# Side-chain replacements in a minibinder against a STAS domain-containing protein

The target is a STAS domain-containing protein from Planctomycetia.

Target sequence: MSNPEFEFIKMSMVGDVAVVEVLAKELRFPNQAEELSYELGLVVAQEWAAKTLVNLSRTHFIGSTAFAVFFRLVAKAKEQARSVKFCGMTEDVRIGADIIGLDKLAEIYDTEDEALESFTQNPDAPAFES

Starting minibinder: MLEFAETHLIMLDYYKKELPKGDAEELERLLLELYRMVMSGEYSEEEVEEQARKAVDLFNKLLGKAIENVKRKRRGEPN

Computed backbone of the complex, before any changes:
Amino acid sequence: MSNPEFEFIKMSMVGDVAVVEVLAKELRFPNQAEELSYELGLVVAQEWAAKTLVNLSRTHFIGSTAFAVFFRLVAKAKEQARSVKFCGMTEDVRIGADIIGLDKLAEIYDTEDEALESFTQNPDAPAFES
Amino acid sequence: MLEFAETHLIMLDYYKKELPKGDAEELERLLLELYRMVMSGEYSEEEVEEQARKAVDLFNKLLGKAIENVKRKRRGEPN
């Protein structure tokens, strides 16, 4: 397996954007959120991950503990002057994200291409609304 | 666990807008109790985990209802 050994995400670089694809079809249980948090933490700790895009196109259900992981990811990125954006959410996932306020903290795009374009068009655009 | 409680309380500030006031108050009570339990250091890991489980279970139950209510409104169905 390539290094690092991710089991819950697939990481790639598109230009200067770290694209993180979440592999789980459902993020139901707290242990999944804990594992996801660990792997996301490894990515966003990197010097090359100033711009991170979380692609959720494979995930059809997200519970509160996984939303909390994403919320914390965005909050920590802001503290470090880093940018985190999301894309590919299904209808239910997007409704949940809006209810818990993730859309106030980070930009959410329908597709990966739209999100990637946003990094080139608005590199300093706020990723959040407090 | 402290960061967990704090994060859920912040999310609840946004979430309250989509909840009946009584439900929001109960969820807040559970999360504040969790926060206080962790801060005190006077509770076993088992007791803290049980409180966290109660808070998460209620959070998820209410979130599911809120999502369905939004979808129902989009379909034009009265609740």
């Amino acid at each position: 397996m390539s290094n690092p050994e991710f089991e819950f995400i697939k990481m790639s670089m598109v230009g200067d954007v770290a694209v993180v694809e979440v592999l789980a079809k459902e993020l139901r249980f707290p242990n999944q959120a804990e594992e996801l948090s660990y792997e996301l933490g490894l990515v966003v700790a990197q010097e090359w991950a100033a711009k991170t895009l979380v692609n959720l196109s494979r995930t059809h259900f997200i519970g509160s503990t996984a939303f909390a992981v994403f919320f914390r990811l965005v909050a920590k990125a802001k503290e470090q002057a880093r940018s985190v954006k999301f894309c590919g959410m299904t209808e239910d996932v997007r409704i949940g994200a809006d209810i818990i306020g993730l859309d106030k903290l980070a930009e959410i795009y329908d597709t990966e291409d739209e999100a990637l374009e946003s990094f080139t068009q608005n590199p300093d655009a706020p990723a959040f609304e407090s | 666990m402290l960061e967990f409680a704090e994060t859920h309380l912040i999310m609840l500030d946004y979430y309250k807008k989509e909840l009946p006031k009584g439900d929001a108050e109960e969820l807040e009570r559970l999360l504040l109790e969790l926060y206080r339990m962790v801060m005190s250091g006077e509770y076993s890991e088992e007791e803290v985990e049980e409180q966290a489980r109660k808070a998460v279970d209620l959070f998820n139950k209410l979130l599911g209802k809120a999502i369905e209510n939004v979808k129902r409104k989009r379909r034009g169905e009265p609740n």

All structures and outcomes here come from computational prediction rather than measurement, so real binding may differ.

## Glutamate in place of Arg74

Glutamate in place of Arg74, on binder helix 3, leaves predicted affinity about level with the starting design, which remains the baseline. The arginine rests against target Ile95, whereas the glutamate loses that contact and sits near the like charge of target Glu91. Binder Tyr15 gains a backbone hydrogen bond to target Ile99, which may offset any cost.

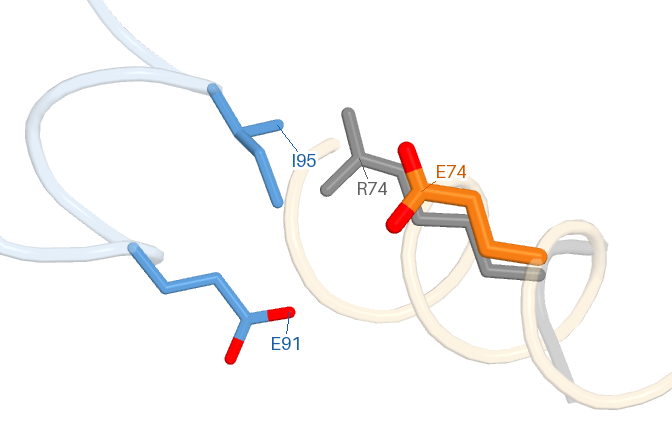
Glutamate (orange) in place of Arg74 (gray), with target Glu91 and Ile95 (blue). Here and below, any dashes link polar atoms that lie close in one sampled model; the discussion ignores those that don't recur across predictions.

## Tyrosine in place of Ile10

On helix 1, tyrosine in place of Ile10 makes no appreciable difference in silico. Either side chain lies against target Phe71, but in the mutant, binder Tyr14 loses touch with that ring. One aromatic contact may simply be traded for another.

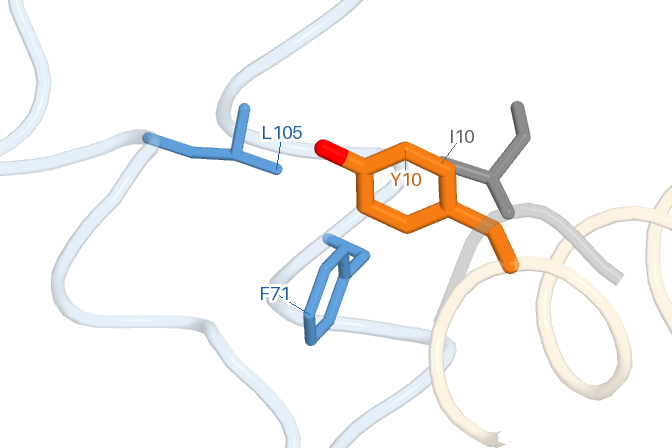
Tyrosine in place of Ile10, with target Phe71 and Leu105.

## Isoleucine in place of Arg74

Isoleucine in place of Arg74 is expected to leave affinity much as it is. Although hydrophobic, the shorter side chain only grazes target Ile95, which arginine reaches comfortably. Together with the glutamate mutant, this suggests that the contact contributes little.

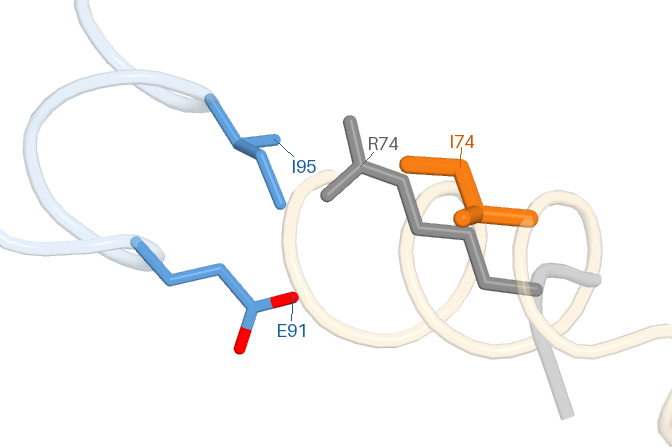
Isoleucine in place of Arg74, with target Glu91 and Ile95.

## Arginine in place of Val70

The mutant with arginine in place of Val70, on helix 3, matches the baseline in silico. Valine meets target Ile95, while arginine's long chain also reaches Ile99, and binder Lys71 gains contact with target Glu91. The cost of bringing a charge onto hydrophobic surface may cancel the extra packing, and valine stays.

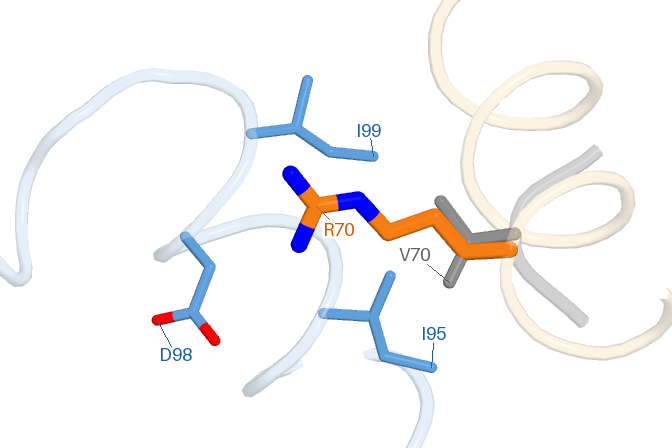
Arginine in place of Val70, with target Ile95, Asp98 and Ile99.

## Serine in place of Asn60

With serine in place of Asn60, on helix 3, predicted affinity holds steady. Asparagine hydrogen-bonds to the backbone of target Ser64, a residue the shorter serine hardly reaches. Either that bond is worth little, or the backbone bond that appears between binder Tyr15 and target Ile99 compensates.

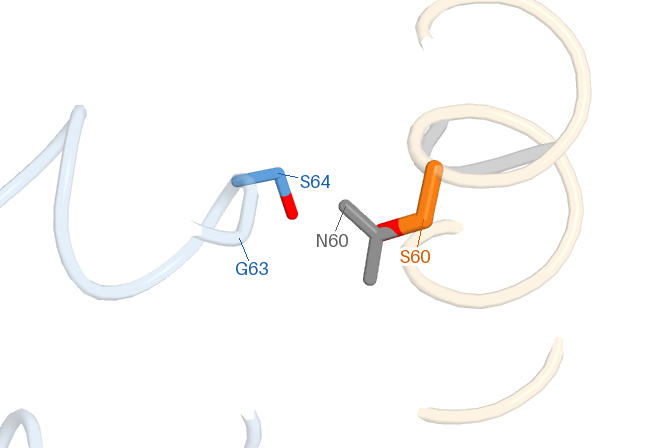
Serine in place of Asn60, with target Gly63 and Ser64.

## Tyrosine in place of Ile67

Tyrosine in place of Ile67, on helix 3, is predicted to weaken binding severely. Isoleucine fits against target Asp92, Ile95 and Gly96; tyrosine keeps Ile95 and Gly96 but loses Asp92. Glycine's lack of a side chain lets helices approach closely, so the likely problem is a long, rigid ring in a space suited to a compact aliphatic group. The baseline keeps isoleucine.

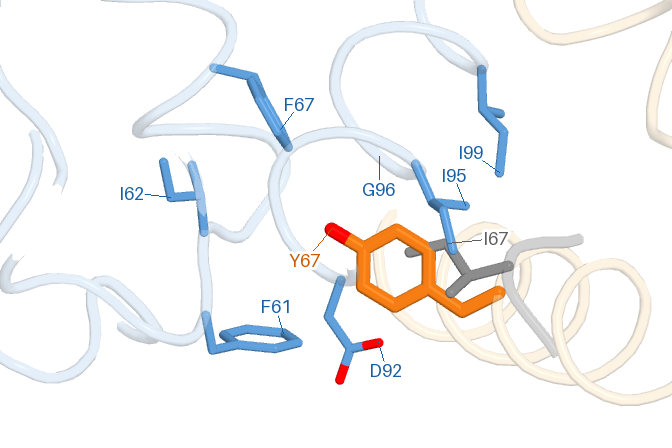
Tyrosine in place of Ile67, with target residues including Asp92, Ile95 and Gly96.

## Tyrosine in place of Glu18

Tyrosine in place of Glu18, on helix 1, is predicted to strengthen binding. Both residues contact target Ile99, so the difference probably lies in the chemistry of that contact. An aromatic face can cover a hydrophobic side chain without the penalty of drawing a carboxylate away from water. Tyr18 joins the baseline.

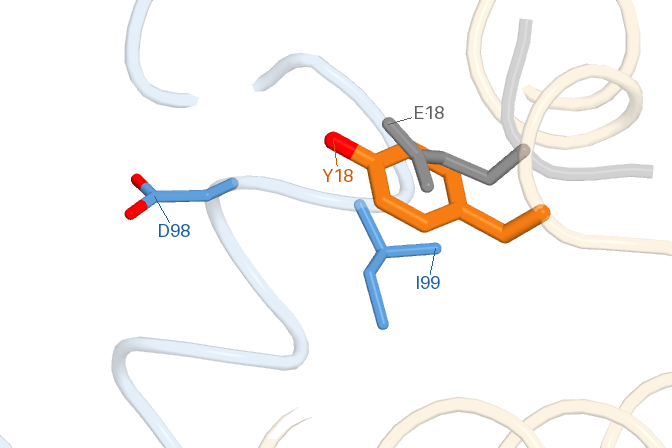
Tyrosine in place of Glu18, with target Asp98 and Ile99.

## Leucine in place of Phe4

With leucine in place of Phe4, early in helix 1, the mutant outperforms the Tyr18 baseline in silico. Phenylalanine presses against target Thr65, whereas leucine only brushes Thr65 and Arg72, and binder Thr7 gains a hydrogen bond to that arginine. Removing the ring may let this end of the helix settle more comfortably. Leu4 is carried forward.

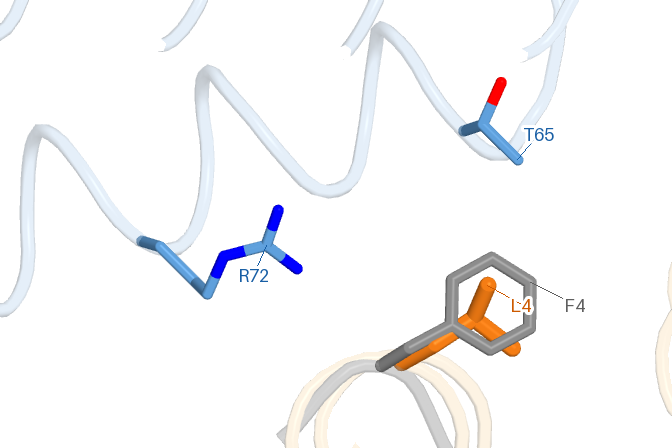
Leucine in place of Phe4, with target Thr65 and Arg72.

## Methionine in place of Tyr15

Methionine in place of Tyr15, on helix 1, is expected to enhance affinity, and it enters the baseline. It keeps tyrosine's contact with target Ile99 and adds a backbone-to-backbone hydrogen bond there. Binder Ala66 also meets Ile99, while binder Thr7 loses its bond to target Arg72.

The same backbone bond appears in earlier mutants with no predicted gain, so it is unlikely to be the whole explanation. More plausibly, flexible methionine lets helices 1 and 3 close around target Ile99.

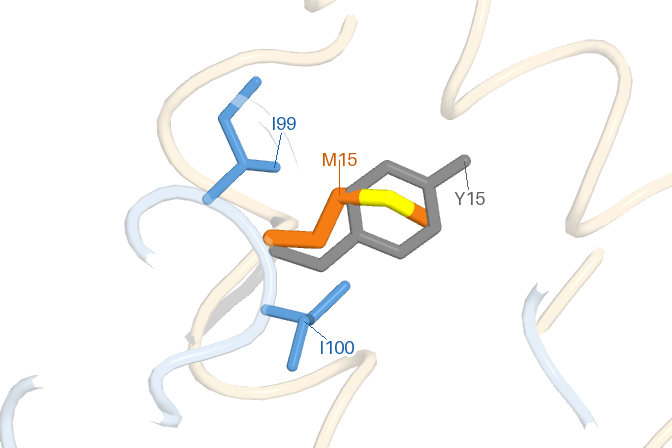
Methionine in place of Tyr15, with target Ile99 and Ile100.

## Tryptophan in place of Met11

With tryptophan in place of Met11, on helix 1, predicted affinity decreases. Methionine nestles among target Phe67, Ala68, Phe71 and Ile100. Tryptophan retains these partners and adds target Ser64, while binder Asn60 reaches target Gly63. However, binder Glu3 loses its packing and salt bridge with target Arg72, and binder Thr7 leaves target Ala68. The bulky indole seems to lever the start of the helix away, and Met11 is retained.

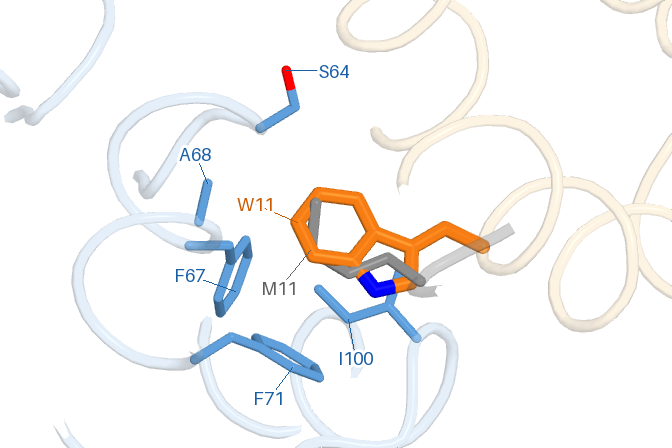
Tryptophan in place of Met11, with target Ser64, Phe67, Ala68, Phe71 and Ile100.

## Glutamine in place of Leu4

Glutamine in place of Leu4 is neutral in silico, so leucine stays. In this baseline leucine only skims target Thr65, and glutamine is similarly distant from target Thr65 and Ala68. Since a polar residue serves equally well, the earlier gain here probably owes more to losing phenylalanine than to leucine's hydrophobicity.

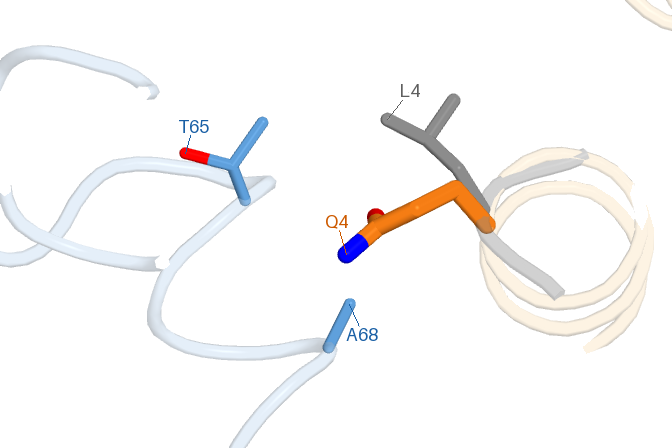
Glutamine in place of Leu4, with target Thr65 and Ala68.

## Leucine in place of Val56

Leucine in place of Val56, on helix 3, is predicted neither to improve nor to impair binding. Both side chains lean on target Thr65, and the extra carbon finds no new partner. Binder Asn60 gains a hydrogen bond to target Ser64, without evident benefit.

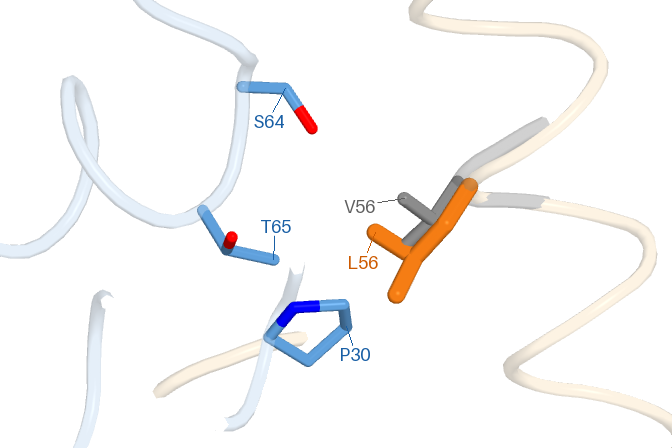
Leucine in place of Val56, with target Pro30, Ser64 and Thr65.

## Threonine in place of Phe59

Threonine in place of Phe59, on helix 3, leaves predicted affinity essentially unchanged. The ring spans target Ser64 and Ile100, but threonine reaches only Ser64. Binder Met15 now contacts Ile100, perhaps covering the hydrophobic surface that the ring vacates.

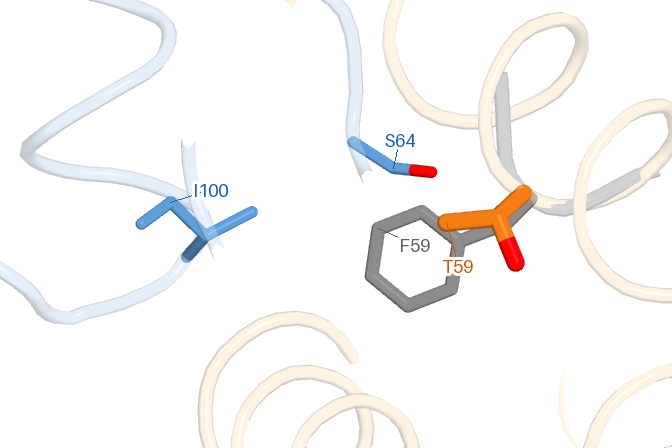
Threonine in place of Phe59, with target Ser64 and Ile100.

## Tyrosine in place of Phe59

The mutant with tyrosine in place of Phe59 performs like the baseline in silico. Its ring preserves the contacts with target Ser64 and Ile100, and the hydroxyl makes no new bond to the target. Phenylalanine remains.

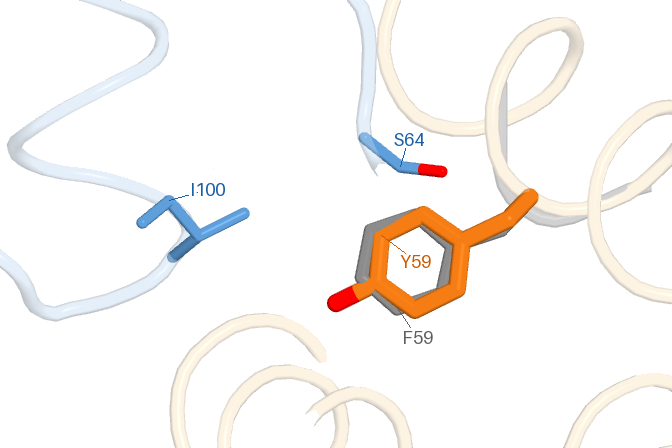
Tyrosine in place of Phe59, with target Ser64 and Ile100.

## Histidine in place of Tyr14

Histidine in place of Tyr14, on helix 1, has little effect on expected affinity. The smaller ring gives up target Phe71 but still lies along target Ile100, Gly101 and Lys104. Binder Ile10 and Met11 also cover Phe71, which may explain the tolerance.

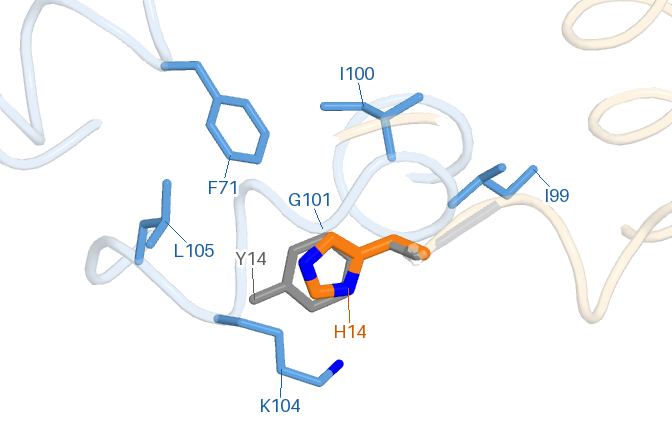
Histidine in place of Tyr14, with target residues including Phe71, Ile100, Gly101 and Lys104.

## Isoleucine in place of Val56

With isoleucine in place of Val56, predicted binding is about the same, and valine is kept. Isoleucine touches target Thr65 just as valine and leucine do, suggesting that modest differences in size and branching matter little here.

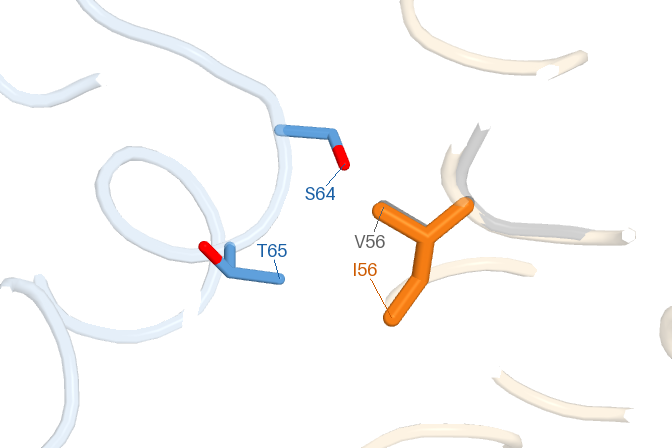
Isoleucine in place of Val56, with target Ser64 and Thr65.

## The resulting design and what the predictions favor

The best design carries leucine in place of Phe4, methionine in place of Tyr15 and tyrosine in place of Glu18. It outperforms the starting minibinder in silico by a wide margin, and its interface is modelled with confidence.

Final sequence: MLELAETHLIMLDYMKKYLPKGDAEELERLLLELYRMVMSGEYSEEEVEEQARKAVDLFNKLLGKAIENVKRKRRGEPN

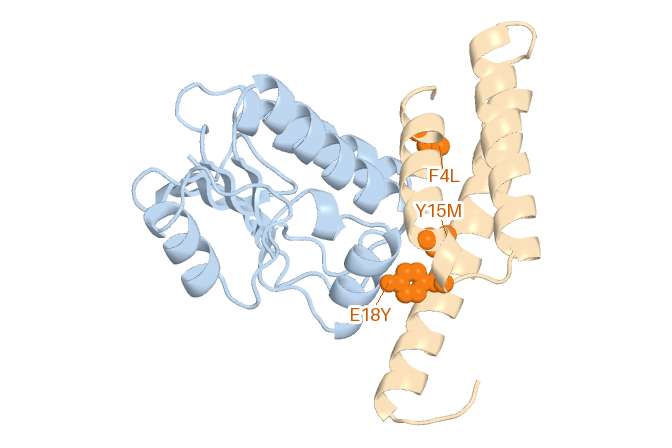
The final complex, with the target pale blue, the binder pale orange and the side chains that differ from the start as orange spheres.

The predictions favor closely fitted hydrophobic side chains on binder helices 1 and 3. Flexible Met11 suits the target patch of Phe67, Ala68, Phe71 and Ile100, flanked by binder Thr7, Ile10 and Tyr14. Compact, branched Ile67 suits the surface at target Ile95 and Gly96. Target Ile99 is best served by largely nonpolar surroundings: binder Leu63 and Ala66, a pliable methionine at 15, and a tyrosine rather than glutamate at 18.

Polar contacts border this core. Binder Glu3 and Lys71 form salt bridges with target Arg72 and Asp92, respectively, and binder His8 hydrogen-bonds to target Ser64, although no mutant isolates their contributions. Binder positions 10, 14, 56, 59, 60, 70 and 74 accept the replacements tried without predicted gain.

The main thing to avoid is a large ring where a slimmer side chain fares better in silico: above all tyrosine at binder position 67, but also tryptophan at 11, phenylalanine at 4 and tyrosine at 15. Touching more of this target does not by itself raise predicted affinity.